The target was a histidine kinase from Nitrospirota, possibly just one domain of it: MLVKTEPKRLLIVDDEPTILLTLSYMLRSEGVEVMTASRLEPAEEALSRYAFDVVIADIRMSGILGIEGLELLSYIKRNWPATHVIVMTAYGSDEIKKEAYGRGADHYYEKPVDIQQLMAHVRSLGVPVKG

The starting binder was an antibody Fv: VH: EVQLQESGPSLVKPSQTLSLTCSVTGDSITFGRRNWIRKFPGNKLEYMGYISFSGSTKYNPSLKSRISITRDTSKNQYYLQLNSVTTEDTATYYCARSGQMIYFAYWGQGTTLTVSS VL: DVLMTQTPLSLPVSLGDQASISCRSSQSINNGNGDTFFEWYLQKPGQSPKLLIYKVSNRASGVPDRFSGSGSGTDFTLKISRVEAEDLGVYYCFQSLGGSATFGAGTKLELK

Every structure and outcome here reflects a computational prediction, and nothing was measured at the bench. Numbering is sequential along each chain and follows no antibody scheme.

The site lay mostly on two target helices. One presented L40 and the acidic E41, E44 and E45, then ran through S48 and R49 into a loop bearing Y50. The other supplied L72, Y75, R78 and N79, with W80 just beyond. Heavy-chain F53 lay across both helices, heavy-chain R33 formed a salt bridge with target E45, and heavy-chain F31 rested on target R78. CDR-H3 reached target S48, A51 and W80, while the light chain gathered around target R49 and Y50. Each trial was built on the best design so far, the template.

Trial 1 was light-chain N33D+F37Y. With these swaps in place, predicted binding fell sharply. In CDR-L1, N33 had only grazed target M35 and Y50, whereas F37 had lain against target R49 and Y50. The variant could not be placed reliably on the target. An added hydroxyl may have crowded the ring's packing, or the new charge may have been unwelcome, but the two could not be separated.

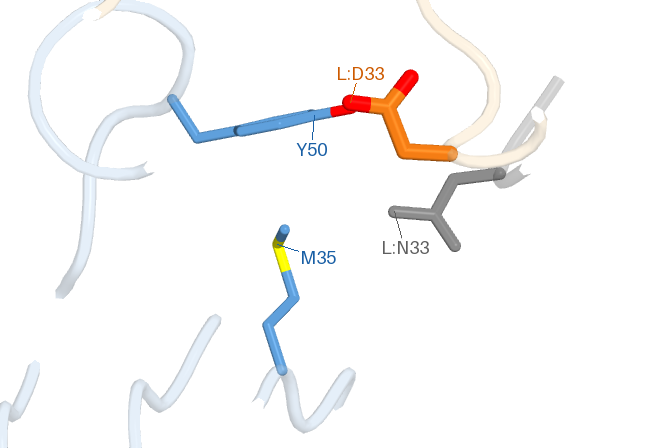
Light-chain N33D is overlaid on the earlier pose, with the old side chain gray, the new one orange, and target M35 and Y50 blue. Here and below, any dashes link polar atoms that lie close in one sampled model; the description keeps to bonds found in a majority of the models.

Trial 2, light-chain D35V+L97D, was a large loss for predicted binding. Light-chain D35 had both hydrogen-bonded to target Y50 and packed against it, while L97 in CDR-L3 had brushed target R49. No dependable binding mode emerged. Valine has no side-chain hydrogen-bond acceptor, which may have mattered, though the other swap could also have contributed.

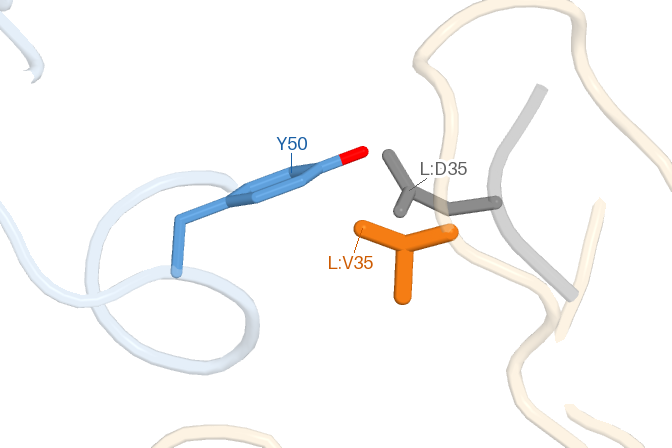
Light-chain D35V is superimposed on the earlier pose beside target Y50.

Trial 3, heavy-chain G99V, was predicted to improve binding. This CDR-H3 position made only glancing contact with target S48 before and after, and the gains appeared elsewhere. The heavy-chain F31 backbone hydrogen-bonded to target N79, heavy-chain R33 added a salt bridge to target E44, and heavy-chain Q100 bonded to the backbone of target L47. I suspect that replacing a flexible glycine steadied the loop and helped seat its neighbours. This variant became the template.

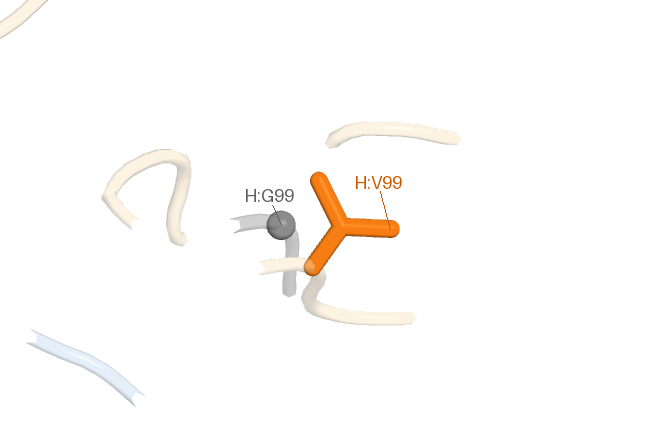
Heavy-chain G99V is shown with no target residue close enough to draw.

Trial 4, heavy-chain Y103F, was predicted to be unfavorable for binding. The CDR-H3 tyrosine had made no consistent target contact. The phenylalanine did pack against target R49, but the pose shifted. Heavy-chain R33 lost its bridge to target E44 and came near the like-charged target R49, heavy-chain F53 left target L40, and heavy-chain F31 traded its hydrogen bond to target N79 for packing. The new contacts apparently did not repay that disturbance, and the tyrosine stayed.

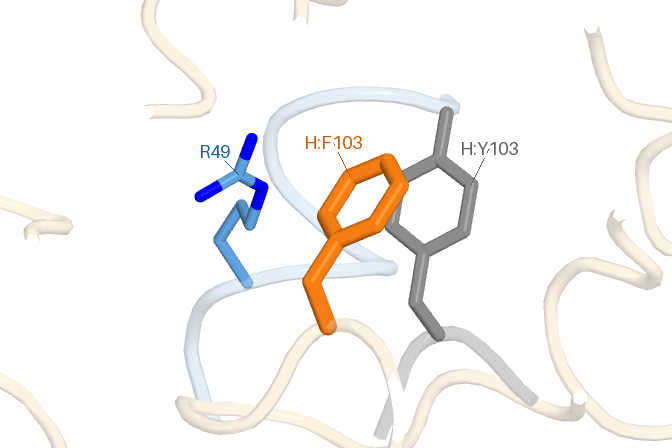
Heavy-chain Y103F is shown beside target R49.

In trial 5, heavy-chain Q100N + light-chain D35Y gave a modelled interface likely far worse than the template's. Heavy-chain Q100 had hydrogen-bonded to the target backbone at L47 and Y50 and nestled against Y50, A51 and W80, while light-chain D35 had bonded to target Y50. The variant found no convincing placement. Asparagine keeps the amide but is a methylene shorter, so it may have fallen short of that backbone, and the bulky tyrosine may have fitted poorly too.

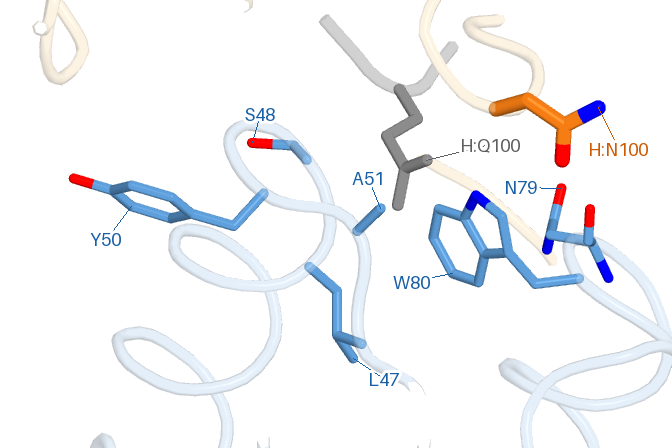
Heavy-chain Q100N is shown among target L47, S48, Y50, A51, N79 and W80.

Trial 6 was heavy-chain V99K + light-chain N31D+N33Y. With these in place, predicted binding rose. Light-chain Y33 packed against target E33, M35 and Y50, where the asparagine had merely skimmed Y50. Light-chain D31 kept the hydrogen bond to target Y50, and heavy-chain K99 remained at the fringe of target S48. Heavy-chain R33 lost its bridge to target E44, and hydrogen bonds disappeared from heavy-chain R97 to target N79 and from light-chain S96 to target R49. The broader aromatic contact plausibly outweighed those losses, although no swap was isolated. All three were carried forward.

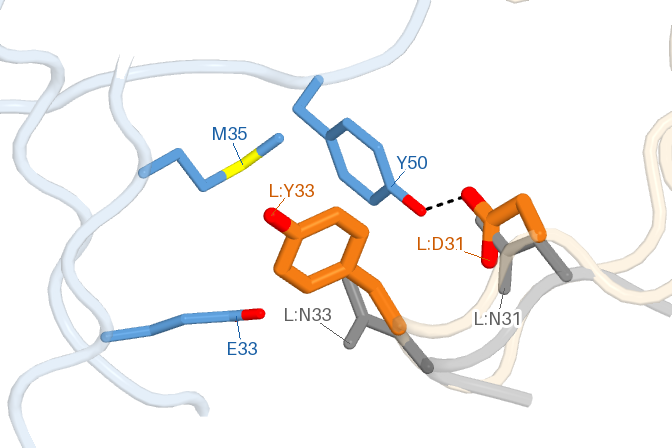
Light-chain N33Y and N31D are shown with target E33, M35 and Y50.

Trial 7, heavy-chain S52K + light-chain F37W, was a severe loss for modelled binding. S52 in CDR-H2 had lightly touched target E44, and light-chain F37 had covered target R49 and Y50. Lysine near an acidic patch looks attractive, yet no reliable complex formed in the prediction. Either larger side chain may have lacked room.

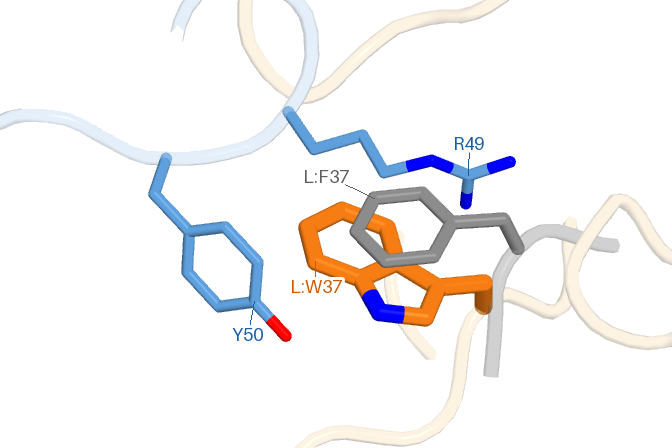
Light-chain F37W is shown against target R49 and Y50.

Trial 8, heavy-chain R33Y+S52H, was predicted to impair binding greatly. Heavy-chain R33 had paired with target E45, and heavy-chain S52 had sat at the edge of target E44. The variant's position was too uncertain to read contacts from. Tyrosine cannot make that salt bridge, a reasonable suspect, but this was also another setback involving a larger residue at heavy-chain 52.

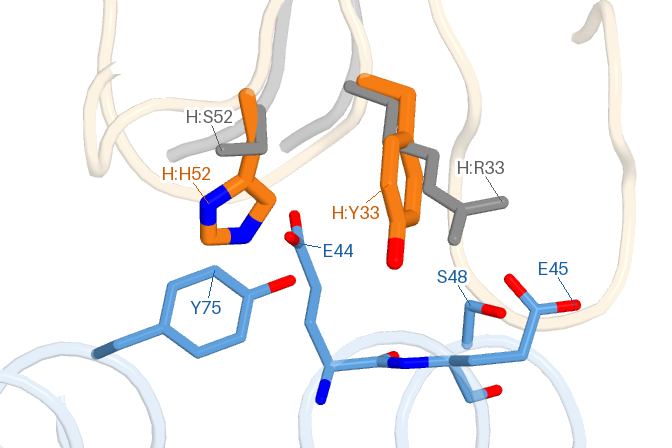
Heavy-chain R33Y+S52H is laid onto the earlier pose with target E44, E45, S48 and Y75.

Trial 9, heavy-chain T30E+S54G+K58S, was computed to be unfavorable for binding. All three residues had been peripheral, with T30 near target Y75 and R78, S54 near target L40, and K58 near target E41. None of their replacements held a steady contact, so the glutamate gained no salt bridge to target R78. Heavy-chain F31 and Q100 added packing on target Y75 and A51, respectively, but small losses around the rim may have added up to more. The template was unchanged.

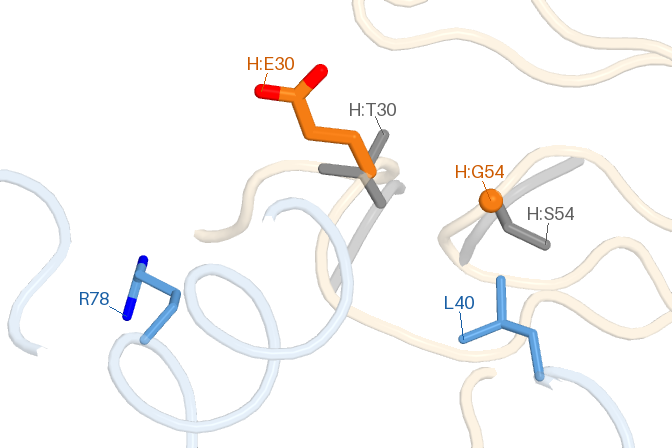
Heavy-chain T30E and S54G are shown with target L40 and R78.

In trial 10, heavy-chain R34H + light-chain D35E gave a modelled interface likely better than the template's. Heavy-chain 34 had no stable target contact in either form, and light-chain E35 kept the packing on target Y50 without the hydrogen bond. Elsewhere in the heavy chain, D27 gained a salt bridge to target R78, F31 settled on target Y75 and R33 regained target E44, although F53 lost its backbone hydrogen bond to target E44. The swapped residues' own contacts did not explain the gain, which may have come from an adjustment of CDR-H1. Both swaps entered the template.

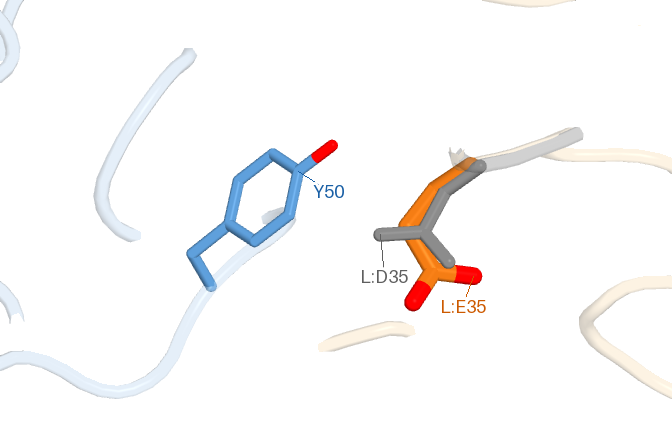
Light-chain D35E is shown next to target Y50.

Trial 11 was heavy-chain G32V + light-chain G98S. With this pair in place, expected binding dropped steeply. Heavy-chain V32 brushed target N79 as well as the Y75 that glycine had reached, and light-chain 98 stayed marginal to target R49. Heavy-chain F31 came off target Y75, while heavy-chain Q100 gained packing on target S48. Such modest changes hardly explained the drop, though either glycine may have permitted a backbone shape that its loop needed.

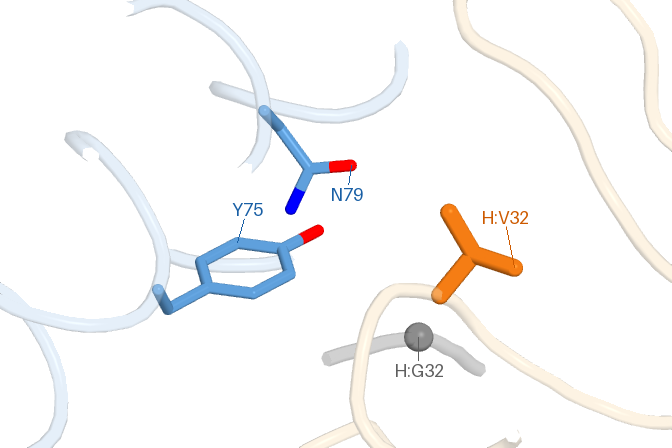
Heavy-chain G32V is shown near target Y75 and N79.

Trial 12, heavy-chain D27N+G32Y + light-chain Y33F, was a major loss for predicted binding. Neutral heavy-chain N27 gave up the salt bridge to target R78, whereas light-chain F33 preserved the packing on target M35 and Y50. In the heavy chain, Y32 and Q100 packed against target N79 and I102 engaged target S48, but F31 lost target Y75 and F53 lost target L40 and E71. I would suspect the missing charge and the bulk at heavy-chain 32 before the missing hydroxyl.

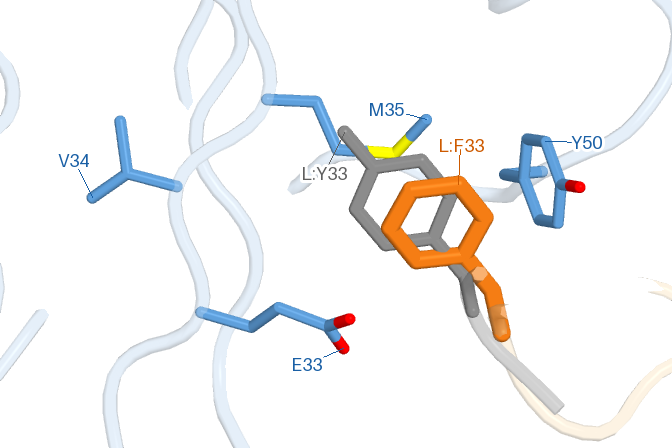
Light-chain Y33F is shown with target E33, V34, M35 and Y50.

Trial 13, heavy-chain M101P + light-chain L97S, was predicted to strengthen binding. Heavy-chain M101 had shared a main-chain hydrogen bond with target S48, while the proline only skirted target S48 and R49. Its neighbour Q100 lost a hydrogen bond to target W80 but gained packing against target S48, R49 and Y50. Light-chain 97 hardly met target R49 in either form. Proline may have held CDR-H3 in a shape that seated the glutamine better, although the serine could share the credit. Both swaps were kept.

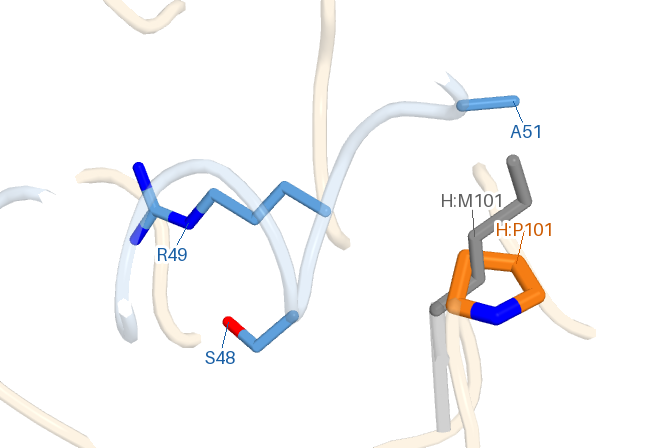
Heavy-chain M101P is shown with target S48, R49 and A51.

Trial 14, heavy-chain F31I + light-chain E35D, was predicted to be strongly unfavorable for binding. Heavy-chain F31 had lain against target Y75 and R78, with a backbone hydrogen bond to target N79. Isoleucine packed against target R78 and N79 but lost both Y75 and that bond. Light-chain D35 still touched target Y50, while light-chain D31 lost a salt bridge to target R49. Since aspartate had served at light-chain 35 in earlier templates, the missing ring was my stronger suspect, though both swaps may have hurt.

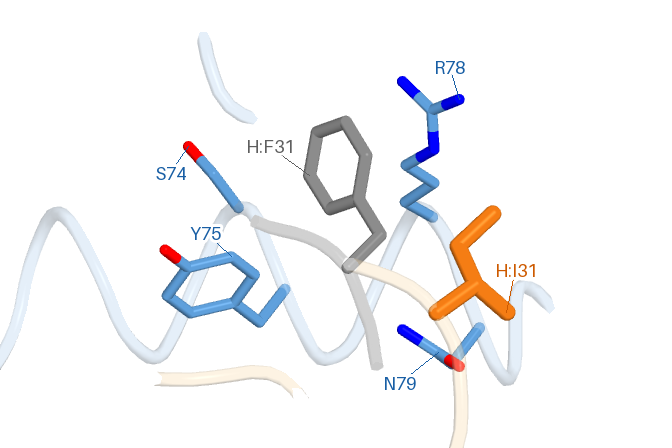
Heavy-chain F31I is shown with target S74, Y75, R78 and N79.

The best design was the one from trial 13, predicted to bind far better than the start and modelled with a confident interface. It carried heavy-chain R34H+G99K+M101P and light-chain N31D+N33Y+D35E+L97S.

Its sequence was: VH: EVQLQESGPSLVKPSQTLSLTCSVTGDSITFGRHNWIRKFPGNKLEYMGYISFSGSTKYNPSLKSRISITRDTSKNQYYLQLNSVTTEDTATYYCARSKQPIYFAYWGQGTTLTVSS VL: DVLMTQTPLSLPVSLGDQASISCRSSQSINDGYGETFFEWYLQKPGQSPKLLIYKVSNRASGVPDRFSGSGSGTDFTLKISRVEAEDLGVYYCFQSSGGSATFGAGTKLELK

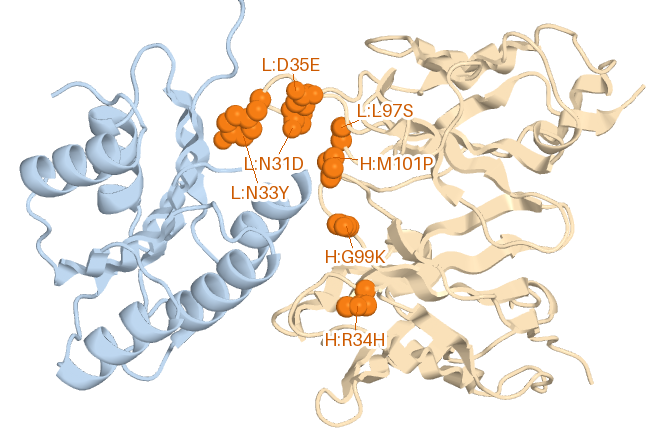
The whole final complex is shown with the target pale blue, the binder pale orange, and side chains that differ from the start as orange spheres.

On the heavy chain, the predictions favored aromatic packing flanked by complementary charges. F31 covered target Y75 and R78, and F53, which was never swapped, lay against target L40, E44, L72 and Y75. Acidic D27 met target R78, and basic R33 met target E44 and E45. In CDR-H3 they favored the long amide of Q100 reaching the target backbone, with valine or lysine at 99 and proline at 101 perhaps shaping the loop.

On the light chain, they favored enclosing target R49 and Y50 with acidic D31 and E35, the plain phenyl ring of F37 and the backbone of S96, while aromatic Y33 extended to target M35. They disfavored heavy-chain Y103F, along with designs that enlarged heavy-chain G32 or S52 or light-chain F37 or G98, shortened heavy-chain Q100, or removed the heavy-chain F31 ring. Designs lacking the charge at heavy-chain 27 or 33 or light-chain 35 also fared badly. Apart from heavy-chain Y103F, these warnings came from combined swaps, so each marks a suspected liability.